# Nanobody variants against a Clostridium transcriptional regulator

The target is a two-component transcriptional regulator from Clostridium, possibly a single domain of the full protein. Its site combines a helical face bearing aromatic and basic side chains with a neighboring stretch of strands and loops rich in acidic residues.

Target sequence: MVVERVDESIIEDEVWKYKNIKIDFSTYTFWVDDIGDELTHLNIELLKLFLSSKGKVLTREIIKERIWGEERLINDRNVDFQVWLLRKKLGLTKSELISIRSVGYKLNLRVQ

Starting nanobody: QVQLQESGGGLVQAGGSLRLSCAASGRTFNILARGWFRKAPGKEREFVAAIFLRDGITYYADSVKGRFAFSRDNAKNTVYLQMNSLKPEDTAVYYCVAWVLVRSSSGQPILKQYWGQGTQVTVSS

This is the structural model for those sequences.
């Protein structure tokens, strides 16, 4: 569970790489090739959720519960917005961060 | 590459209204979306609202939905956040953001975000 497990006690080594993407979870920053920028806390939590799910489909209901908790009233549009933002920031394709119509999303990365 | 200037913050009593403005200058032709975040003392920056410029679709955090409304003036490259029925918990520094499509050295389209300097909104009880 290399990338899907984040141990805050070793923050200097909390770097995830996939193709031309590099993310430093300890500083909330990312790079795609020469382009660097920040990730919000919500971006990070959403990405970690997808990575830990190992390619399984996450329903919008599960995403809402895990990211915002059961007590919050979050509509599906907020989930969709956050997924759109994450995909576009990291330059992931629709074949990598996949929308499953009327259900939710899954992350299908080639670990190579 | 893109500069953002917020204005319109200030002190208002609970129940009052304010209108925030965010003007964009510089290389603005690839801005896909504009938005607002806020940071209260001791808290992380939180999403408030966003608007997609092509189709005008808006998104609001649940805590502000129904009270805050986006609008825009494309001729001035300016977006507005009308904040009504303000509560003390809305007190924060409000930052505007622009999400800009740029290309990496390999030609890959990537969304980069640019932030304004922030404007203080204080809601007294």
């Amino acid at each position: 569970m290399v990338v899907e497990r984040v141990d805050e006690s070793i923050i200097e080594d909390e770097v995830w790489k996939y193709k031309n993407i590099k993310i430093d979870f300890s500083t909330y920053t990312f790079w795609v090739d020469d382009i660097g920028d920040e990730l919000t806390h919500l971006n990070i939590e959403l990405l970690k959720l997808f990575l830990s799910s190992k390619g399984k489909v996450l329903t919008r209901e599960i995403i809402k519960e895990r990211i915002w908790g059961e007590e919050r009233l979050i509509n599906d549009r907020n989930v969709d917005f956050q997924v759109w933002l994450l995909r576009k920031k990291l330059g992931l394709t629709k074949s990598e961060l996949i929308s499953i119509r009327s259900v939710g999303y899954k992350l299908n990365l080639r670990v190579q | 590459q893109v500069q953002l200037q917020e204005s319109g913050g200030g002190l208002v009593q609970a129940g009052g209204s304010l209108r925030l403005s965010c003007a964009a200058s510089g290389r603005t032709f690839n801005i896909l979306a504009r938005g607002w975040f806020r940071k209260a003392p001791g808290k992380e920056r939180e999403f408030v609202a966003a608007i997609f410029l092509r189709d005008g679709i808006t998104y609001y955090a649940d805590s502000v939905k129904g009270r805050f409304a986006f609008s825009r003036d494309n001729a001035k490259n300016t977006v507005y956040l009308q904040m009504n029925s303000l509560k003390p918990e809305d007190t924060a520094v409000y930052y505007c953001v622009a999400w800009v499509l740029v290309r990496s050295s390999s030609g890959q389209p990537i969304l980069k975000q640019y932030w304004g300097q922030g404007t203080q909104v204080t809601v007294s009880s």

Numbering is sequential along each chain and follows no antibody scheme. All structures and effects on binding are computed, and none has been tested experimentally.

## CDR2 and the CDR3 tip

The first variant has aspartate in place of Ala50, lysine in place of Arg103, asparagine in place of Gln108 and threonine in place of Ile110. Originally, Ala50 rests on target Phe81, Arg103 grazes target Ile35, Gln108 hydrogen-bonds to target Asn20 and Gly91, and Ile110 contacts target Val32. The variant ranks far lower than the start and cannot be placed reliably on the target. Polar groups at formerly hydrophobic contacts may be responsible, but no single change is isolated.

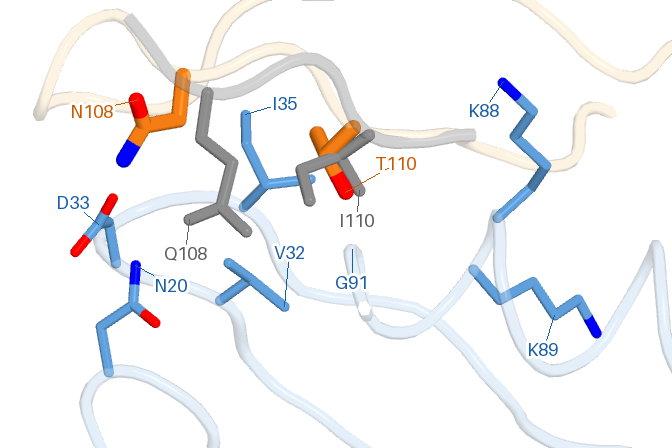
Asparagine in place of Gln108 and threonine in place of Ile110 are overlaid on the earlier pose near target Asn20 and Val32 (old side chains gray, new orange, target blue). Throughout, dashed lines are the polar contacts of just the one model drawn; only those that persist from model to model count as bonds in the text.

The next variant combines proline in place of Thr58, arginine in place of Tyr59, lysine in place of Ser104 and leucine in place of Lys112. Thr58 brushes target Arg77, Tyr59 lies against target Arg77 and Phe81, and Ser104 and Lys112 hydrogen-bond to target Asp33 and Gly36, respectively. The predicted effect is strongly negative, and no dependable complex emerges. Proline might distort the backbone, or arginine might repel target Arg77.

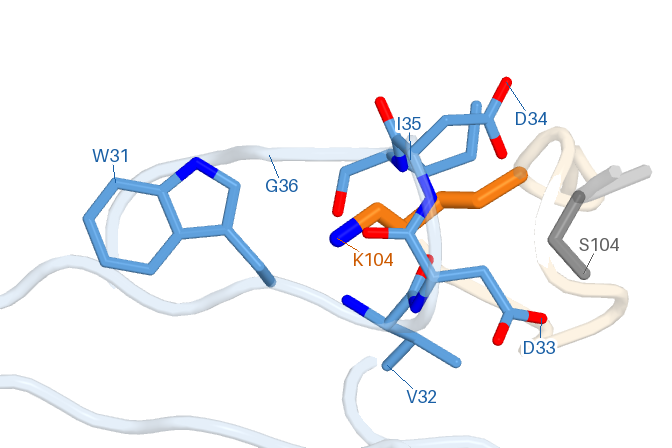
Lysine in place of Ser104 is overlaid on the earlier pose near target Asp33.

Phenylalanine in place of Ala50 enlarges a side chain that touches target Phe81. This variant underperforms in silico. The new ring reaches target Phe81 and Trp84, but binder Phe52 and Tyr59 lose contact with Phe81, suggesting that it crowds out its neighbors.

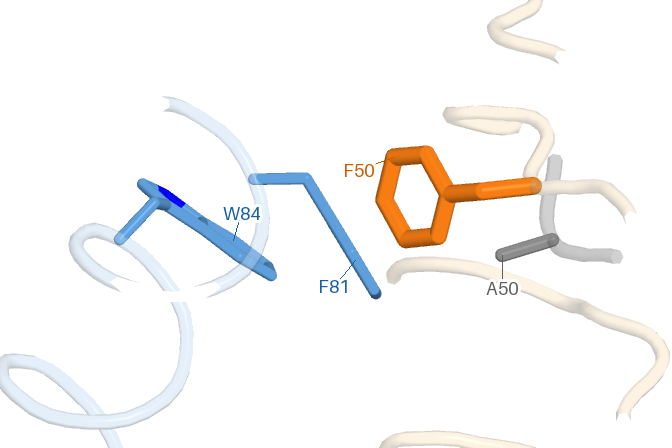
Phenylalanine in place of Ala50 appears with target Phe81 and Trp84.

Arginine in place of Ser105 alters a residue whose backbone hydrogen-bonds to target Asp34. The ranking is essentially unchanged, so the start remains the best design so far. Arginine keeps that bond and adds packing against target Asp33 and Asp34, perhaps too exposed to water to matter.

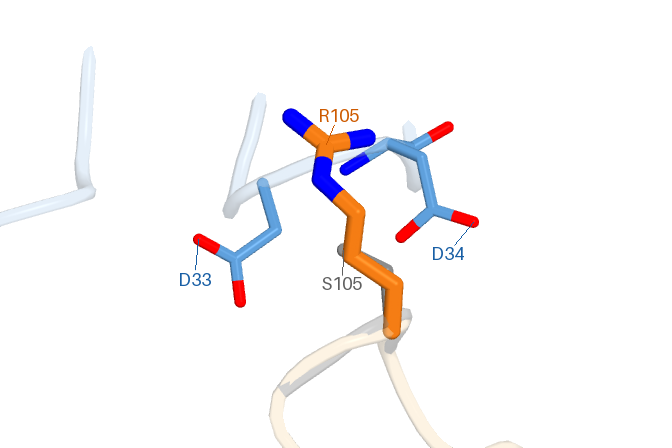
Arginine in place of Ser105 appears with target Asp33 and Asp34.

Another variant carries histidine in place of Ser104, methionine in place of Ser105, tyrosine in place of Gln108 and arginine in place of Gln113. The serines hydrogen-bond to target Asp33 and Asp34, Gln108 to target Asn20 and Gly91, and Gln113 to target Asp37, Glu38 and Lys89. By the model, it is far less likely to bind, and its position on the target is uncertain. The bulkier side chains may collectively disrupt this polar network.

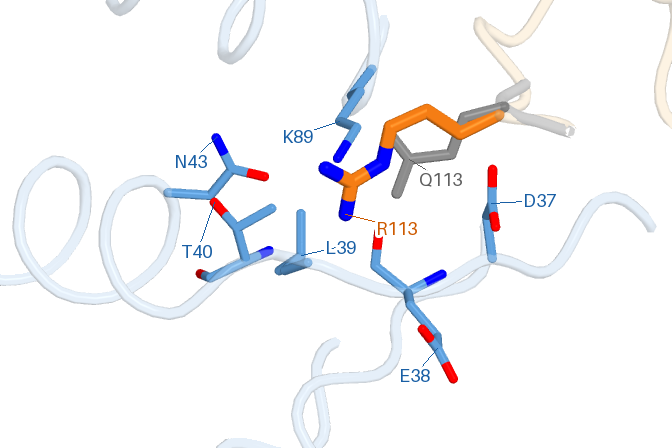
Arginine in place of Gln113 is overlaid on the earlier pose near target Asp37, Glu38 and Lys89.

## The helical face

Valine in place of Ala33 enlarges a CDR1 residue with no consistent target contact. The variant outperforms the start in silico and becomes the best design so far. Valine reaches target Trp84, while binder Ile110 takes over from binder Val102 against target Ile35. The branched side chain probably fills a hydrophobic gap beside the tryptophan.

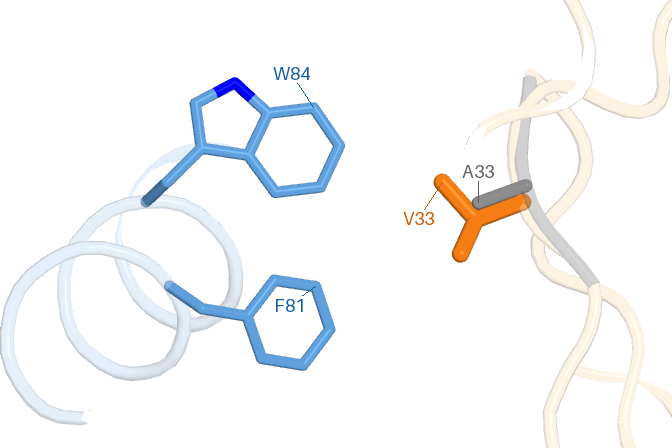
Valine in place of Ala33 appears with target Phe81 and Trp84.

On this background, valine in place of Trp99 shrinks a CDR3 residue that leans on target Leu85. The change is predicted to diminish binding sharply. Valine hardly reaches the leucine, and although binder Val102 regains target Ile35, binder Gln113 loses its packing against target Asp37 and its bond to target Glu38. A large ring here likely both covers the helix and supports the rest of CDR3.

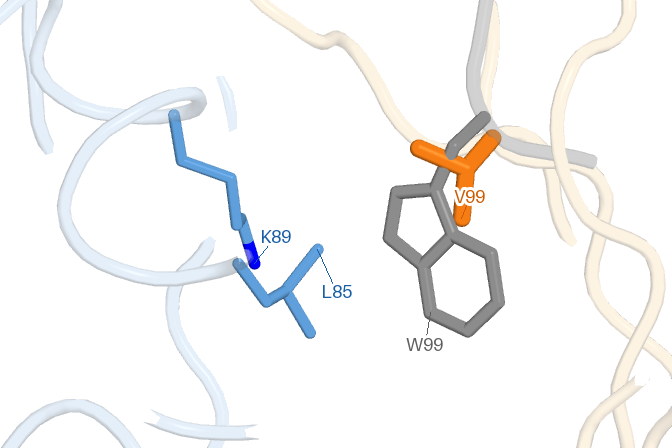
Valine in place of Trp99 appears with target Leu85 and Lys89.

Aspartate in place of Ile57 puts a negative charge where CDR2 only skims target Arg77. It ranks far below the best design so far. No stable salt bridge forms, and the backbone hydrogen bonds from binder Thr58 and Tyr60 to target Arg77 and Asn78 disappear. Despite the opposite charge nearby, aspartate apparently unsettles this binder strand.

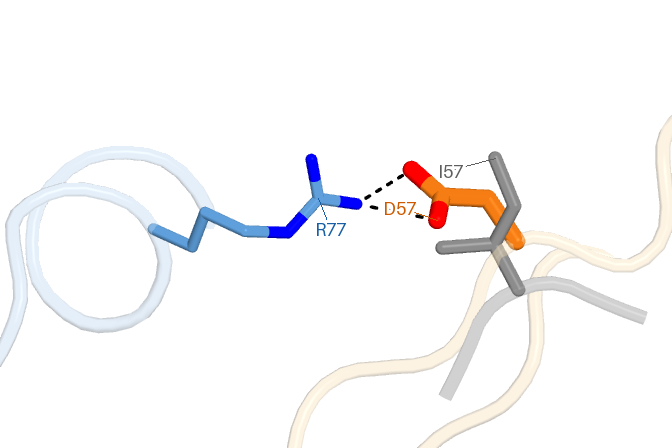
Aspartate in place of Ile57 appears with target Arg77.

## The strands beside CDR3

Tyrosine in place of Ile110 exchanges an aliphatic contact with target Val32 and Ile35 for an aromatic ring. The predicted effect is large and negative. Tyrosine keeps these partners and adds target Phe30, and binder Ser106 gains a backbone bond to target Asp33. However, binder Ser105 loses its backbone bond to target Asp34, and binder Gln113 its packing against target Asp37. The ring may fit only by displacing the loop.

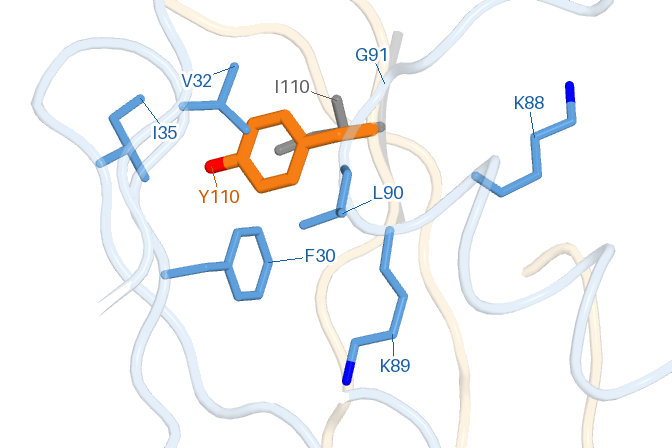
Tyrosine in place of Ile110 appears with target Phe30, Val32 and Ile35.

Threonine in place of Ser104 adds a methyl group to a residue that touches and hydrogen-bonds to target Asp33. This change is predicted to boost binding and is carried forward. Threonine preserves the bond while also contacting target Val32 and Ile35, and binder Val102 returns to that isoleucine. The methyl group seems to add hydrophobic contact without disturbing the hydroxyl.

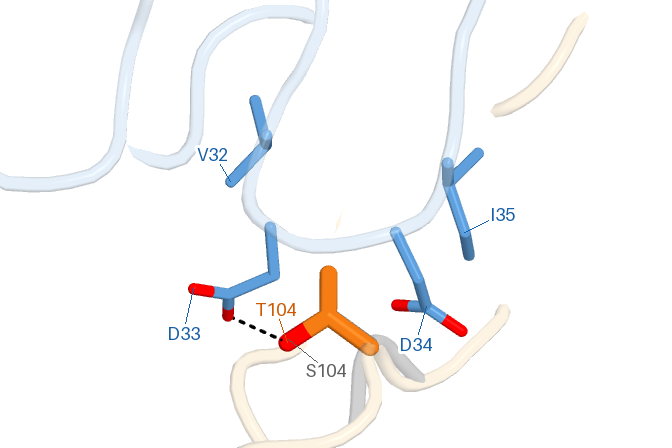
Threonine in place of Ser104 appears with target Val32, Asp33 and Ile35.

## The aromatic patch and the helix end

The following variant has arginine in place of Phe52, leucine in place of Tyr59, asparagine in place of Ser105 and phenylalanine in place of Lys112. Phe52 covers target Phe81 and Trp84, Tyr59 meets target Arg77 and Phe81, and Ser105 and Lys112 hydrogen-bond to target Asp34 and Gly36, respectively. It underperforms severely in silico, with no trustworthy binding geometry. Removing both rings around target Phe81 at once could be costly, but the individual effects cannot be separated.

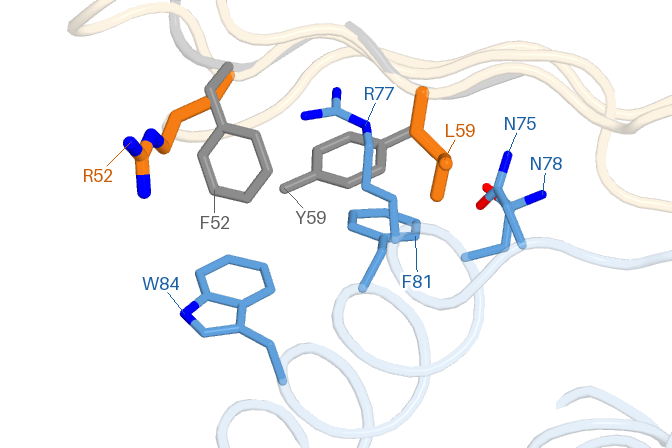
Leucine in place of Tyr59 and arginine in place of Phe52 are overlaid on the earlier pose near target Arg77, Phe81 and Trp84.

Methionine in place of Leu111 alters a residue that nestles against target Trp84, Lys88 and Lys89 and shares a backbone hydrogen bond with Lys88. The variant ranks lower. Methionine retains all these contacts, but binder Val33 loses a contact with target Phe81. Branched, less flexible leucine may hold the surrounding packing together better.

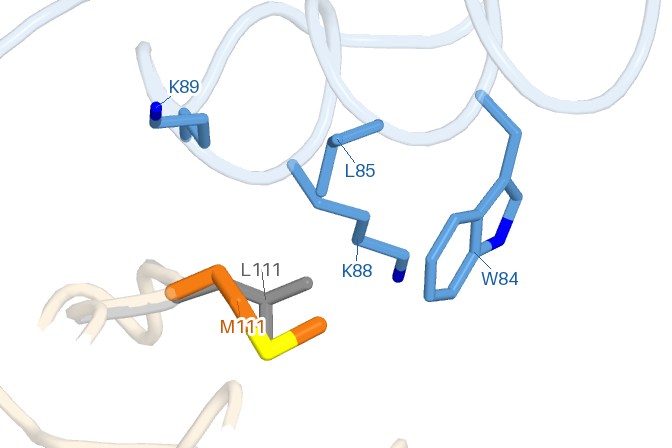
Methionine in place of Leu111 appears with target Trp84, Lys88 and Lys89.

Another combination has glutamate in place of Leu32, lysine in place of Phe52, tyrosine in place of Trp99 and threonine in place of Gln108. Beforehand, Leu32 has no lasting contact, Phe52 covers target Phe81 and Trp84, Trp99 touches target Phe81 and Leu85, and Gln108 hydrogen-bonds to target Asn20 and Gly91. By the model, this variant is more likely to bind, and all four changes are kept.

Binder Glu32 still has no regular partner, while binder Lys52 contacts the same target rings as before, plausibly through its methylene chain or a cation–π interaction. Binder Tyr99 lies against target Leu85 and Lys89. Binder Thr108 keeps the bond to target Asn20 and rests against target Val32 and Gly91. The new packing may explain the gain, though no change can be credited alone.

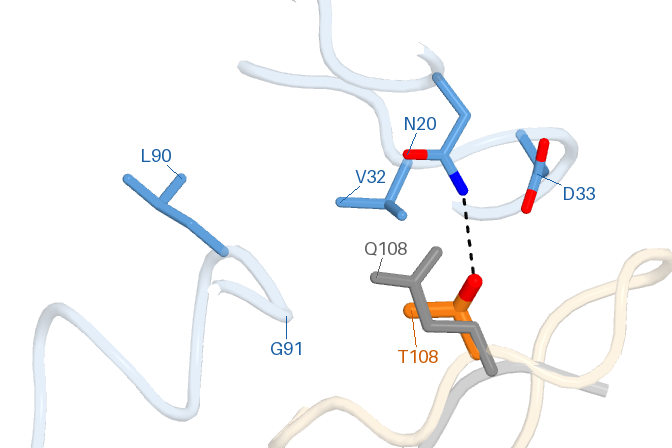
Threonine in place of Gln108 appears with target Asn20, Val32 and Gly91.

## The CDR2 edge and the acidic turn

Isoleucine in place of Tyr59 removes a ring that contacts target Arg77 and Phe81. The predicted effect is neutral, and the change is not kept. Isoleucine holds these partners and adds target Asn78, binder Ile57 settles against target Arg77, and binder Gln113 gains a hydrogen bond to target Asp37. The contacts do not explain why no benefit follows.

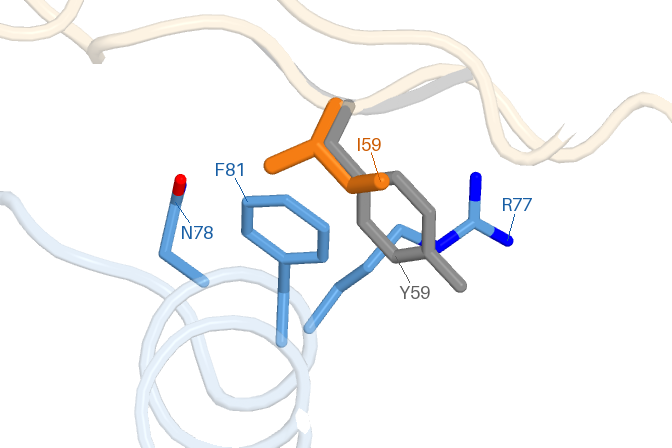
Isoleucine in place of Tyr59 appears with target Arg77, Asn78 and Phe81.

Phenylalanine in place of Tyr59 removes only the hydroxyl from the ring beside target Arg77 and Phe81. It ranks about level with the best design so far, so tyrosine stays. The ring's contacts persist and binder Lys112 now touches target Ile35. The hydroxyl appears dispensable.

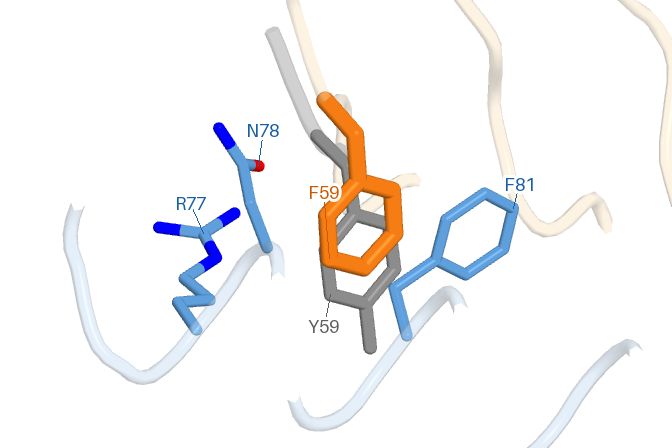
Phenylalanine in place of Tyr59 appears with target Arg77 and Phe81.

A further variant has serine in place of both Asn30 and Ile57, arginine in place of Leu101 and leucine in place of Arg103. Asn30 and Leu101 lack stable contacts, while Ile57 and Arg103 only graze target Arg77 and Ile35, respectively. Predicted binding is about the same, and the changes are dropped. The new residues remain equally peripheral, which probably explains the tolerance.

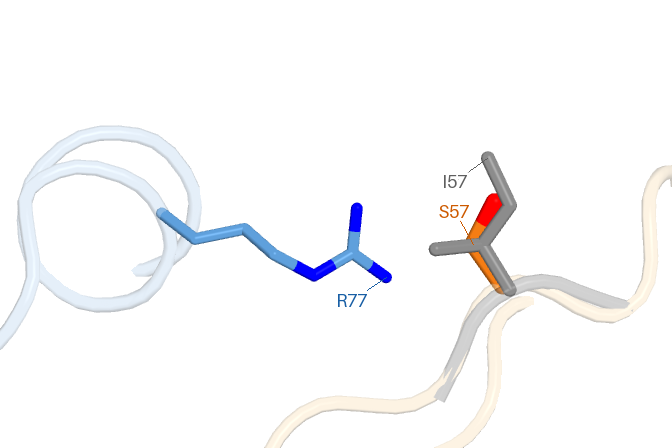
Serine in place of Ile57 appears with target Arg77.

Asparagine in place of Thr104 alters the residue that contacts target Val32 and Ile35 and hydrogen-bonds to target Asp33. The variant underperforms in silico. Asparagine keeps that bond, adds another to the backbone of target Val32 and still touches target Ile35, but its other packing is lost. Binder Tyr99 and Ser105 also lose packing against target Lys89 and Asp34, respectively, and binder Thr108 loses its bond to target Asn20. The longer, more polar side chain probably shifts the loop.

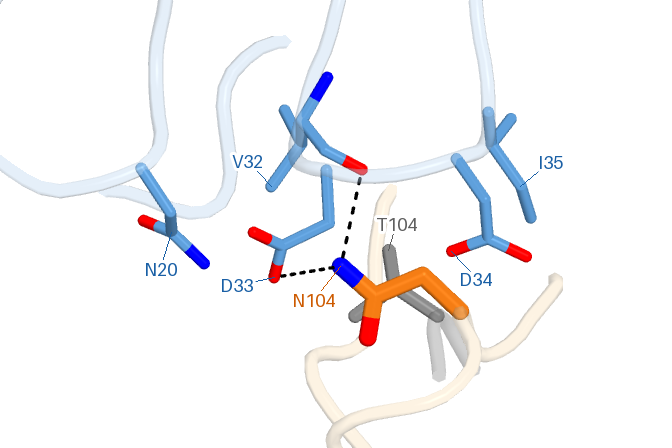
Asparagine in place of Thr104 appears with target Val32, Asp33 and Ile35.

## The complete interface

The best design overall has glutamate in place of Leu32, valine in place of Ala33, lysine in place of Phe52, tyrosine in place of Trp99, and threonine in place of both Ser104 and Gln108. It ranks far higher than the start, and its interface is predicted with confidence.

Final nanobody: QVQLQESGGGLVQAGGSLRLSCAASGRTFNIEVRGWFRKAPGKEREFVAAIKLRDGITYYADSVKGRFAFSRDNAKNTVYLQMNSLKPEDTAVYYCVAYVLVRTSSGTPILKQYWGQGTQVTVSS

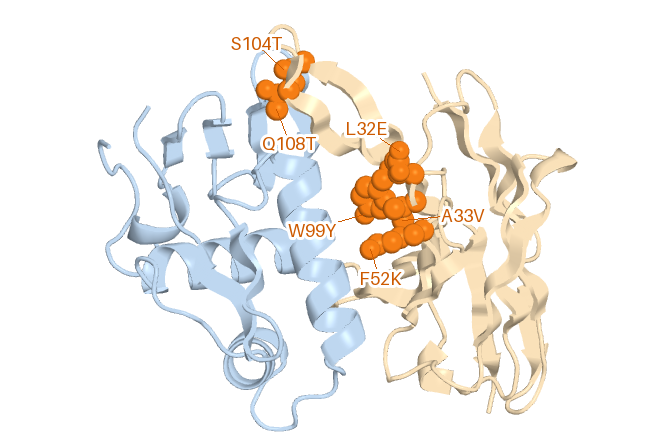
The final complex shows the target in pale blue, the binder in pale orange and side chains that differ from the start as orange spheres.

On the helical face, the predictions favor closely fitted packing around target Phe81, Trp84 and Leu85. In the binder, this means valine at 33, a small residue at 50, a large aromatic at 99 and leucine at 111, alongside framework Phe47. Position 52 accepts phenylalanine or, with its accompanying changes, lysine. Position 59 accepts tyrosine, phenylalanine or isoleucine.

Along the target strands, they favor threonine at binder position 104 and isoleucine at 110 against target Val32 and Ile35, with the hydrogen bonds of binder Ser105, Thr108, Lys112 and Gln113 preserved. They disfavor aromatic bulk at binder positions 50 and 110, a small side chain at 99, aspartate at 57, asparagine at 104 and methionine at 111. Added contacts are best sought where they leave the neighboring packing and backbone hydrogen bonds largely intact.